Researcher: The target is regulatory protein GemA, with this sequence: MALARGLLSKIHIARQQLGLQDDVYRQKLQAMFGKGSARDLNLRQAEQLLTEFKRLGWQPQPSKRAAGKPHNFSQLPAEVQVIEAQLAEMKLPWSYADKIAKQMFGVAKVAWLKKPEQLMAILAALHVEQEKRYLLAEVDRLCQGLGIEHPEQAAGLEQLPKGWRRQRPILKALVETLQAAADSKRR

The starting minibinder is: MSLYEKLKKFVKNPEDPQLFKISINFLKAAGVSKEELKEAIKRLEKEFGEDNEELFDEIFDILR

This is the structural model for those sequences.
């Protein structure tokens, strides 16, 4: 049975993403399967090859994060490259940054922003979001360690402001408070 | 750093006294003893109570 077109495409993408030179790739095919081309692999052999690529560092998901990345990315201002690096660190798609651009400036694509100040505002919004996520994760971790599973249900805490999980001043105060509680209980 | 030292920061930030009350309730929920909390709060009241009388009344009501 001929190898599925989607599986051949995955193999081709993985090879390119790993940066395997043609001779190294062909030697690996020959050593693993005795074959000269991936289209000669059966399904089992193709899955074994993809597993080997993962062992070599290939990340197999088509990146939803990279969907919508500008065609001319290398020609865009350096600030756009910094935005991509920040999105990659946060594991967020390009559409996330495009949404911010639309909300802040009414422009559908980050790539269409011309002023460095606008691009830096996008990056600042990403840094704020990253901090919110980090602080909330710390609050959740500390609450788990202290046995607080549902803070809004605890006595006196039903008055927490709505949306507190996205408010940095509250989150920062809670991280310090919960750490103080953890320190106190260790004594 | 003592509980008193850590809570002192909330008293010195007058812009949001609600955070202080929230923090006290979190410490209660985390299981910090009322005795330890009262001891720290009495120290803070001794130092800052004249300018924050209503706040400390509310905190002691929480700890009652």
């Amino acid at each position: 049975m001929a190898l599925a077109r989607g599986l051949l495409s995955k193999i081709h993408i993985a090879r390119q993403q790993l940066g395997l030179q043609d001779d190294v790739y062909r030697q690996k095919l020959q050593a693993m399967f005795g074959k000269g081309s991936a289209r000669d692999l059966n399904l089992r052999q193709a899955e074994q090859l993809l597993t080997e690529f993962k062992r070599l560092g290939w990340q197999p998901q088509p990146s939803k994060r990279a969907a919508g990345k500008p065609h001319n990315f290398s020609q865009l201002p350096a600030e756009v490259q910094v935005i991509e690096a920040q999105l990659a660190e946060m594991k967020l798609p390009w559409s996330y940054a495009d949404k911010i651009a639309k909300q802040m400036f009414g422009v559908a694509k980050v790539a269409w922003l011309k002023k460095p100040e606008q691009l830096m505002a996008i990056l600042a919004a990403l840094h704020v979001e990253q901090e919110k996520r980090y602080l909330l994760a710390e609050v959740d971790r500390l609450c788990q360690g202290l046995g607080i599973e549902h803070p809004e249900q605890a006595a006196g805490l039903e008055q927490l402001p709505k949306g507190w999980r996205r408010q940095r001043p509250i989150l920062k105060a809670l991280v310090e408070t919960l750490q103080a509680a953890a320190d106190s209980k260790r004594r | 750093m003592s509980l008193y030292e850590k809570l002192k920061k909330f008293v010195k930030n007058p812009e949001d006294p609600q955070l202080f009350k929230i923090s006290i309730n979190f410490l209660k929920a985390a299981g910090v003893s009322k005795e330890e909390l009262k001891e720290a709060i009495k120290r803070l009241e001794k130092e800052f109570g004249e300018d924050n009388e209503e706040l400390f009344d509310e905190i002691f009501d929480i700890l009652r």

Modeller: All the structures and binding outcomes here are computed, not measured.

Researcher: Does mutating the binder's asparagine 25 to glycine make it tighter or looser?

Modeller: Tighter, by prediction, so this mutant becomes the reference. Asn25, in the binder's second helix, rests against the target's Gly156 and Leu157, whereas glycine only grazes them. Elsewhere, binder Lys21 gains a hydrogen bond to target Gln159, and binder Ile62 meets target Gly156. Removing the side chain may let this target loop settle closer.

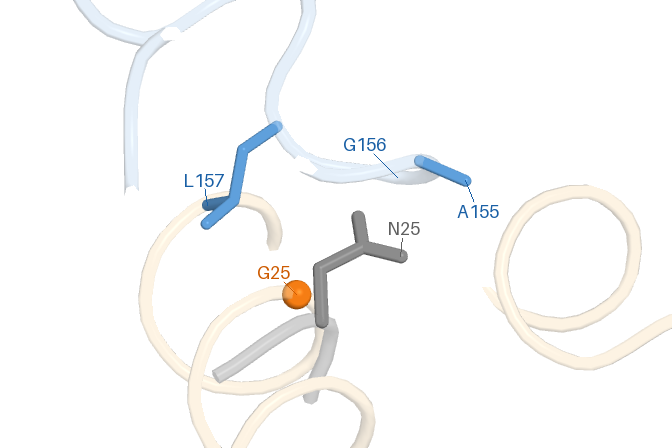
Asparagine 25 to glycine, with the old side chain in gray, the new residue in orange, and target Ala155, Gly156 and Leu157 in blue. These views use one predicted model apiece and draw its polar contacts as dashes; some don't hold up in repeat predictions, and the text doesn't count them.

Researcher: Which way does affinity move with methionine 1 to glutamine plus alanine 40 to isoleucine?

Modeller: Upward, in the prediction, and both are carried forward. Neither position, at the binder's tip and in its third helix respectively, holds a steady target contact before or after. Binder Leu19 gains target Pro169 and binder Ala30 gains target Ile148, while binder Val32 loses its packing against target Ala181. The benefit seems indirect, and neither mutation can be credited alone.

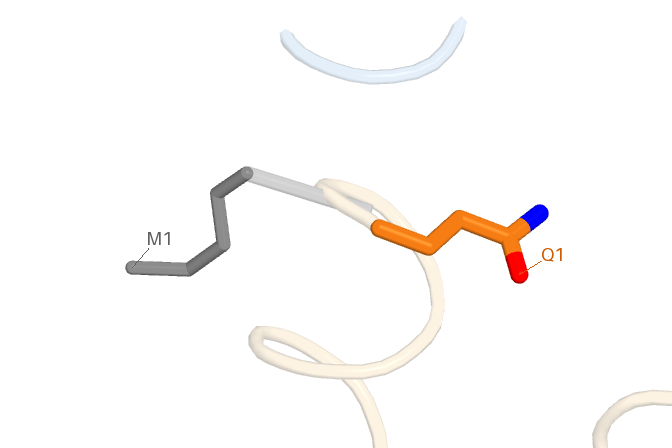
Methionine 1 to glutamine, with the old binder laid onto the new pose and no target residue near enough to draw.

Researcher: Is leucine 3 to isoleucine, together with serine 23 to alanine, favourable for binding?

Modeller: It is predicted to be neutral, so the reference stays. In the binder's first helix, Leu3 lies against target Ala180, and isoleucine reaches Ala181 as well. In the second helix, both serine and alanine at position 23 meet target Thr177. Binder Leu19 loses target Ala173, so small gains and losses may cancel.

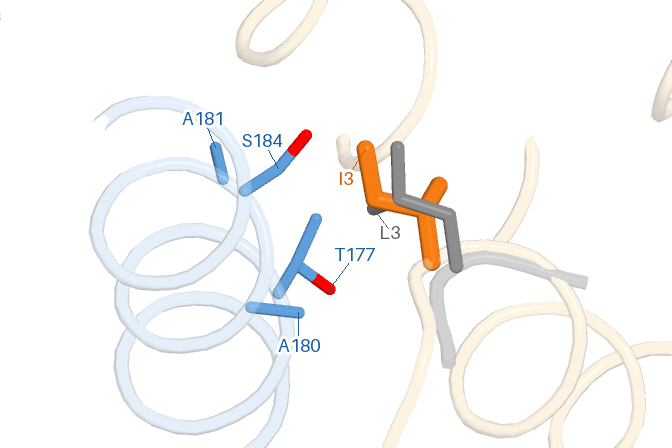
Leucine 3 to isoleucine, beside target Thr177, Ala180, Ala181 and Ser184.

Researcher: Alanine 29 to leucine: keep or toss?

Modeller: Either, as computed binding is about the same, and the reference retains alanine. Ala29, in the binder's second helix, touches target Ile148. Leucine adds the target's Pro151, Ala154 and Leu157, but binder Ala30 loses its own contact with Ile148. This nonpolar patch appears to accept a larger hydrophobic side chain without rewarding it.

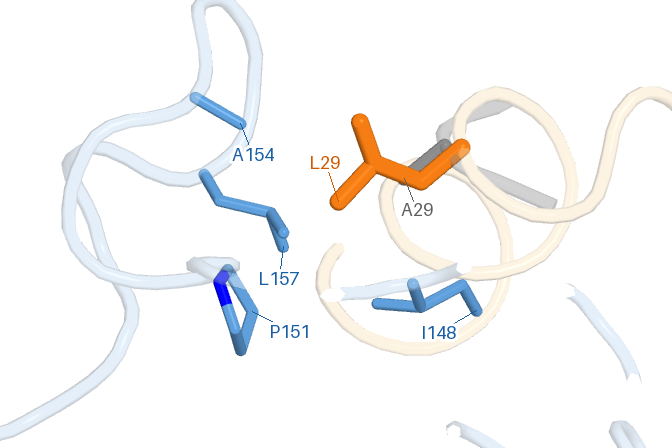
Alanine 29 to leucine, with target Ile148, Pro151, Ala154 and Leu157.

Researcher: How would glutamine 18 to arginine change the interaction?

Modeller: Hardly at all, according to the prediction, and it is not adopted. Gln18, in the binder's second helix, hydrogen bonds to the backbone of target Gln159. Arginine only brushes target Pro161 and Gln167, and binder Leu19 slips off target Pro169 and Ala173. The hydrogen bond seems to add little, perhaps because water can satisfy the same groups.

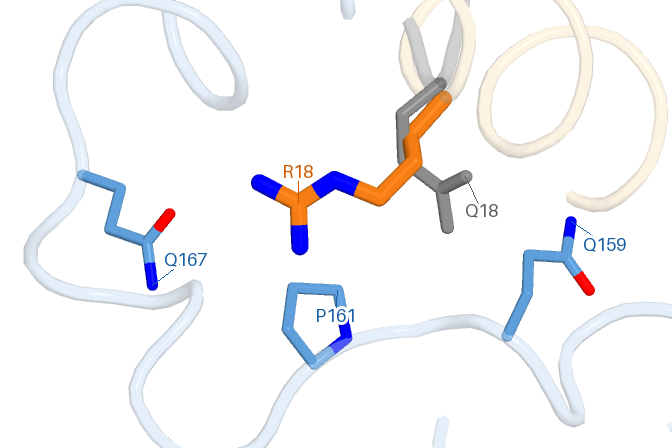
Glutamine 18 to arginine, near target Gln159, Pro161 and Gln167.

Researcher: Could leucine 3 to isoleucine on its own weaken the interaction?

Modeller: Unlikely; modelled binding stays similar, and the reference is unchanged. Isoleucine again extends the contact from target Ala180 to Ala181, while binder Leu19 loses target Pro169. Either hydrophobic shape seems adequate against these small alanines. Since the result is neutral with or without serine 23 to alanine, that serine's hydroxyl also looks dispensable.

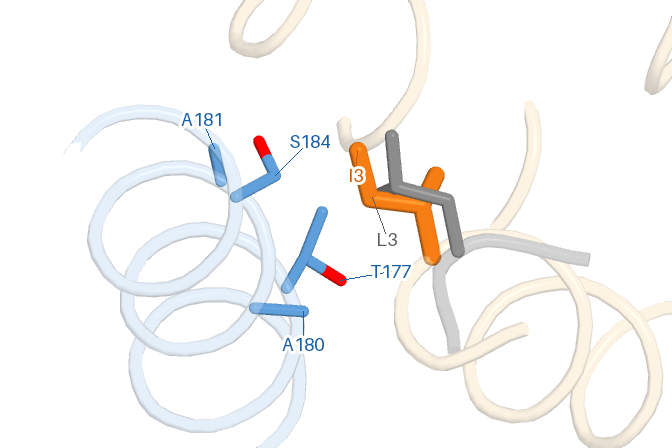
Leucine 3 to isoleucine, with target Thr177, Ala180, Ala181 and Ser184.

Researcher: Relative to the reference, is the glycine 25 to alanine mutant tighter or looser?

Modeller: Looser, as modelled, so glycine stays. Where glycine skims target Gly156 and Leu157, the added methyl group presses on Leu157. Binder Ile22 gains target Pro161, but binder Ile62 loses target Gly156, a contact that arrived with glycine. Both asparagine and alanine fare worse here, suggesting that even a small side chain holds the target loop away.

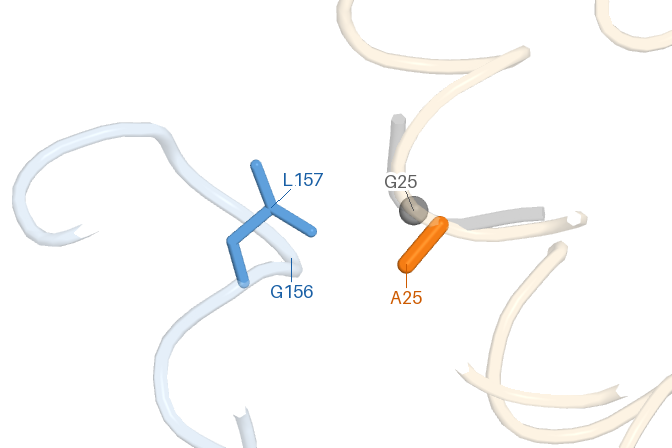
Glycine 25 to alanine, facing target Gly156 and Leu157.

Researcher: In which direction does leucine 19 to isoleucine shift affinity?

Modeller: Neither; predicted affinity is about level, and leucine remains. From the binder's second helix, Leu19 covers target Pro169, Ile170 and Ala173, while isoleucine keeps only Pro169. Binder Ile22 picks up target Pro161, and binder Ser23 loses its packing with target Thr177. The contacts do not show why this reduced coverage costs so little.

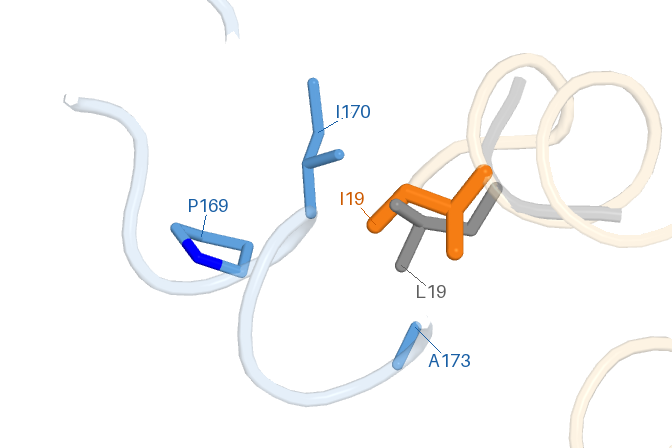
Leucine 19 to isoleucine, beside target Pro169, Ile170 and Ala173.

Researcher: Is glutamine 18 to serine a favourable change?

Modeller: It is neither favourable nor harmful in the prediction, and is not carried forward. The shorter serine gives up the hydrogen bond to the backbone of target Gln159 and finds no lasting contact, while binder Leu19 loses target Ala173. With both arginine and serine tolerated, binder position 18 appears to contribute little.

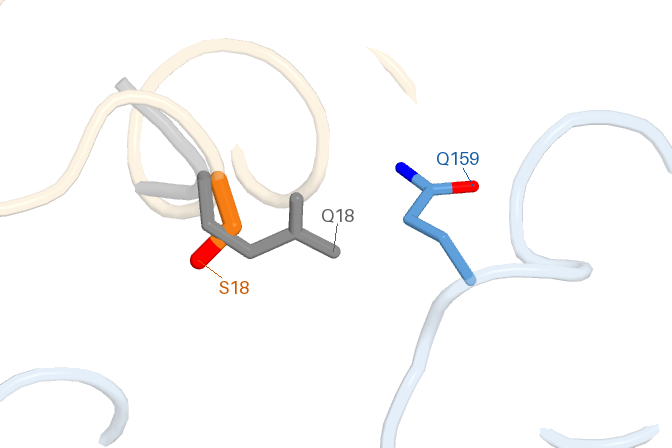
Glutamine 18 to serine, near target Gln159.

Researcher: Keep or toss isoleucine 22 to tyrosine?

Modeller: Toss; predicted binding worsens. Ile22, in the binder's second helix, sits against the target's hydrophobic Leu160 and Ile170. Tyrosine keeps both and adds target Gln159 and Pro161, but binder Ile62 parts from target Gly156. The bulky ring may disturb how the target loop lies on the binder, so touching more residues need not mean a better fit.

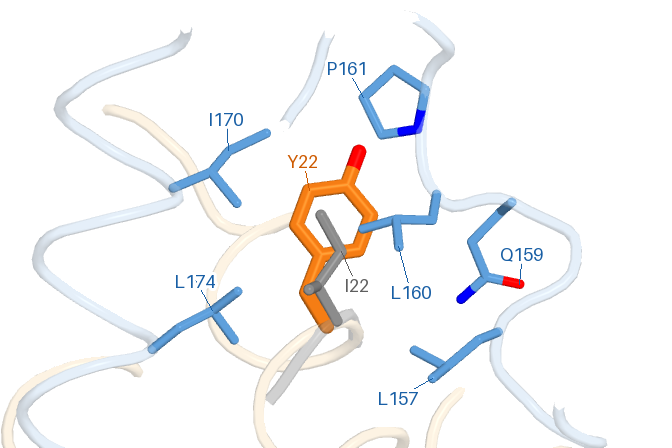
Isoleucine 22 to tyrosine, among target Leu157, Gln159, Leu160, Pro161, Ile170 and Leu174.

Researcher: What would leucine 19 to phenylalanine, with valine 32 to asparagine, do to the interaction?

Modeller: The pair is expected to weaken it, so both are dropped. Phenylalanine meets the same target residues as leucine: Pro169, Ile170 and Ala173. In the loop after the binder's second helix, Val32 lightly touches target Ala181, and asparagine is just as tenuous against Ala181 and Lys185. These contacts do not explain the decline or single out either mutation.

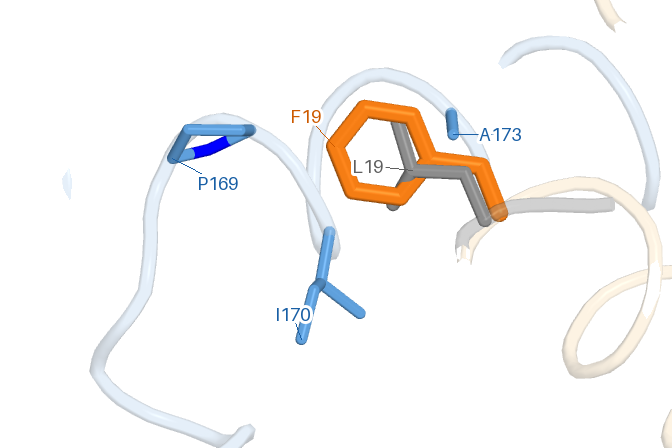
Leucine 19 to phenylalanine, against target Pro169, Ile170 and Ala173.

Researcher: Could alanine 30 to leucine weaken binding?

Modeller: Yes, the predicted loss is large, and alanine stays. Ala30, late in the binder's second helix, nestles against target Leu146 and Ile148, with a backbone hydrogen bond to target Lys185. Leucine retains only Ile148 and adds target Ala181, and the binder shifts. Its Lys6 and Leu27 gain target Ala180 and Ala181 respectively, but its Ile22 loses target Ile170 and its Phe26 loses target Cys143 and Leu157. Leucine probably lacks room and levers the helix out of place.

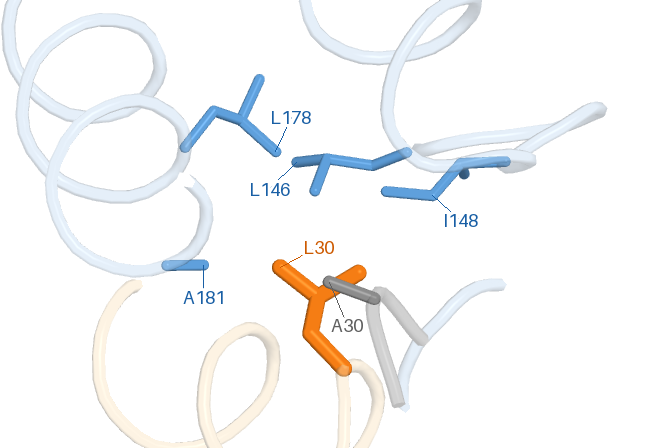
Alanine 30 to leucine, with target Leu146, Ile148, Leu178 and Ala181.

Researcher: Does phenylalanine 26 to tyrosine give a tighter or a looser binder?

Modeller: Far looser, by prediction, so the reference stands. Phe26 reaches from the binder's second helix into a pocket of target Cys143, Pro151, Leu157, Leu160, Trp164, Leu174 and Leu178. The mutant cannot be placed reliably, so its contacts are unknown. Tyrosine adds only a hydroxyl, but a snug, oily pocket plausibly offers that group neither space nor a hydrogen bond partner.

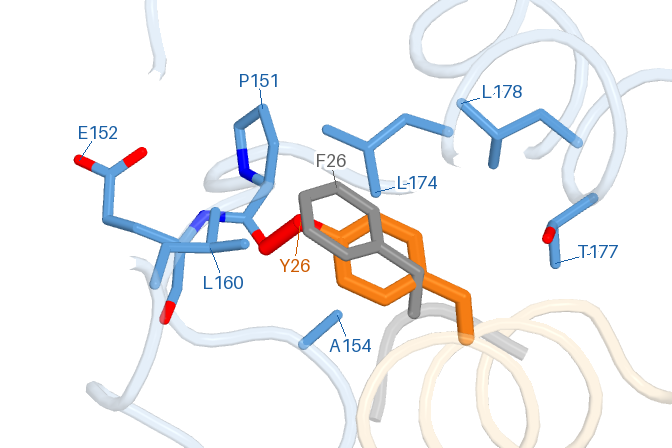
Phenylalanine 26 to tyrosine, with target residues including Pro151, Leu160, Leu174 and Leu178.

Researcher: Where does affinity go with isoleucine 22 to threonine plus alanine 29 to glutamine?

Modeller: Sharply downward, as computed, and neither is kept. In the reference, binder Ile22 meets target Leu160 and Ile170, and binder Ala29 meets target Ile148. No trustworthy bound arrangement emerges for the mutant. Both mutations put polar groups where nonpolar surfaces met, which could be costly, but their effects cannot be separated.

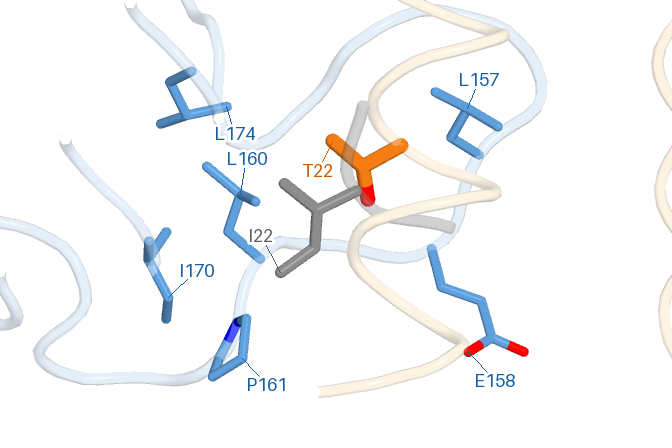
Isoleucine 22 to threonine, with target residues including Leu157, Leu160, Ile170 and Leu174.

Researcher: Would valine 32 to glutamate favour binding?

Modeller: The predicted effect is neutral, and valine is retained. Valine in this binder loop only skirts target Ala181, and glutamate makes glancing contact with target Ala181, Ser184 and Lys185. No salt bridge to that lysine appears, so the new charge probably remains mostly in water.

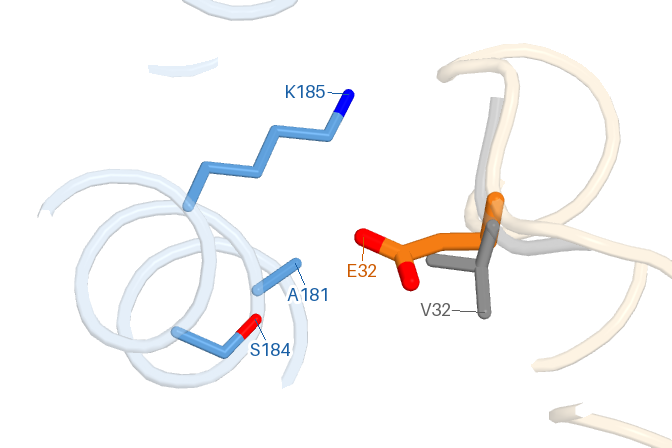
Valine 32 to glutamate, near target Ala181, Ser184 and Lys185.

Researcher: Is alanine 29 to threonine one to keep or to toss?

Modeller: Toss; modelled binding is much worse. The residue leaves target Ile148 to lie against target Ala154 and hydrogen bond to its backbone. Binder Lys21 gains packing and a salt bridge with target Glu158, and binder Lys6 meets target Ala180. However, binder Leu19, Ile22 and Phe26 lose target Pro169, Ile170 and Cys143 respectively. Leucine is tolerated here, so threonine's polarity or its branching near the helix backbone is a likelier cause than size.

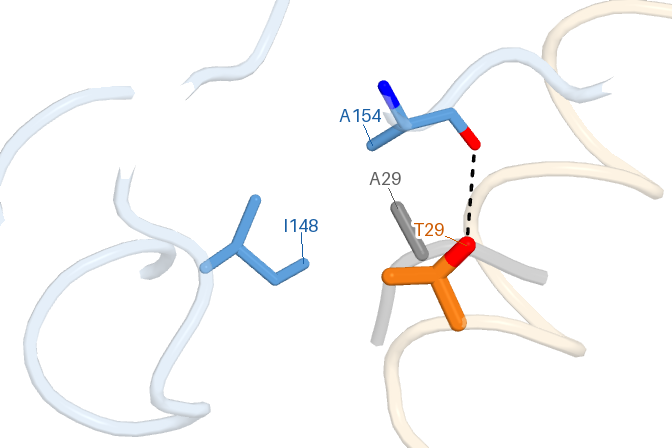
Alanine 29 to threonine, beside target Ile148 and Ala154.

Researcher: How would serine 2 to leucine affect the interaction?

Modeller: It is predicted to weaken it, so serine stays. Ser2, just before the binder's first helix, scarcely reaches target Ala180, and leucine only grazes Ala180 and Asp183. The contacts offer no clear explanation. Serine often caps the start of a helix, so the cost might lie within the binder.

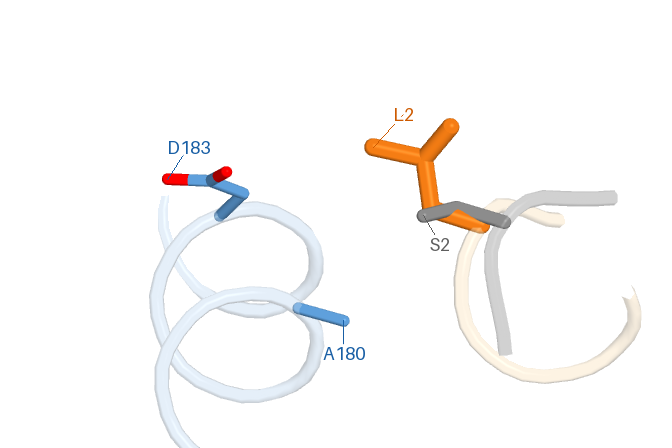
Serine 2 to leucine, near target Ala180 and Asp183.

Researcher: Could lysine 6 to valine weaken the interaction?

Modeller: Unlikely; it is predicted to strengthen it, and this mutant becomes the reference. Lys6, in the binder's first helix, makes only faint contact with target Glu176 and Ala180. Valine packs against target Glu176 and Thr177. A compact nonpolar side chain may fit this face of the target helix better than a long, flexible, charged one.

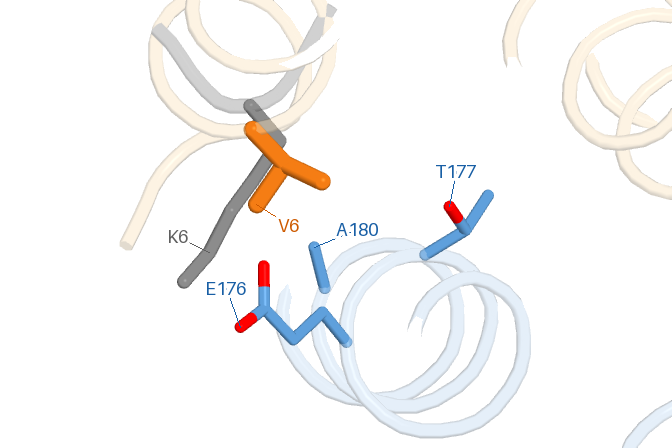
Lysine 6 to valine, with target Glu176, Thr177 and Ala180.

Researcher: Which design is best overall?

Modeller: That one, which is predicted to bind far better than the start and has a confidently modelled interface. It carries methionine 1 to glutamine, lysine 6 to valine, asparagine 25 to glycine and alanine 40 to isoleucine.

Its sequence is: QSLYEVLKKFVKNPEDPQLFKISIGFLKAAGVSKEELKEIIKRLEKEFGEDNEELFDEIFDILR

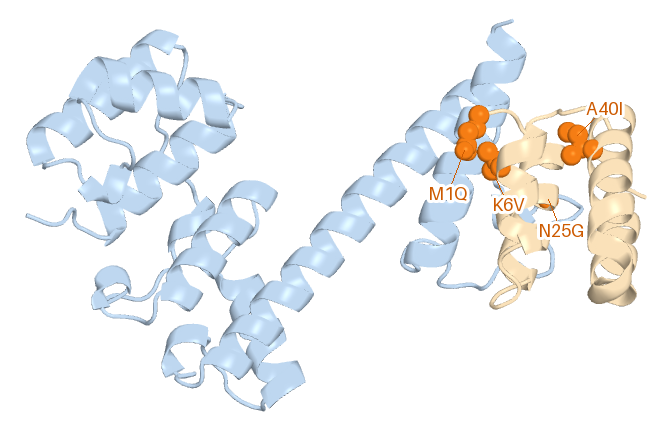
The whole final complex, with the target pale blue, the binder pale orange and the side chains that differ from the start as orange spheres.

Researcher: What does this target want from a binder?

Modeller: The predictions favour a closely fitting hydrophobic face on the binder's second helix. At its centre, Phe26 fills the target pocket that includes Leu157, Leu160, Trp164 and Leu174, while binder Ile22 covers target Leu160 and Ile170. Small residues do best at two neighbouring binder positions: glycine at 25, facing the target loop, and alanine at 30, against target Leu146 and Ile148. Binder position 29 accepts alanine or leucine, and position 19 leucine or isoleucine.

The binder's first helix adds support, with valine preferred to lysine at 6 and leucine or isoleucine at 3. Its Lys9 forms a salt bridge with target Glu176 and its Phe10 rests on target Ala173, though no mutant tests either. Binder position 18 tolerates arginine or serine, and position 32 glutamate.

The predictions argue against tyrosine at binder positions 22 and 26, a side chain at 25, bulk at 30, threonine at 29 and leucine at 2. They favour preserving the nonpolar fit around binder Phe26 over adding contacts at its expense.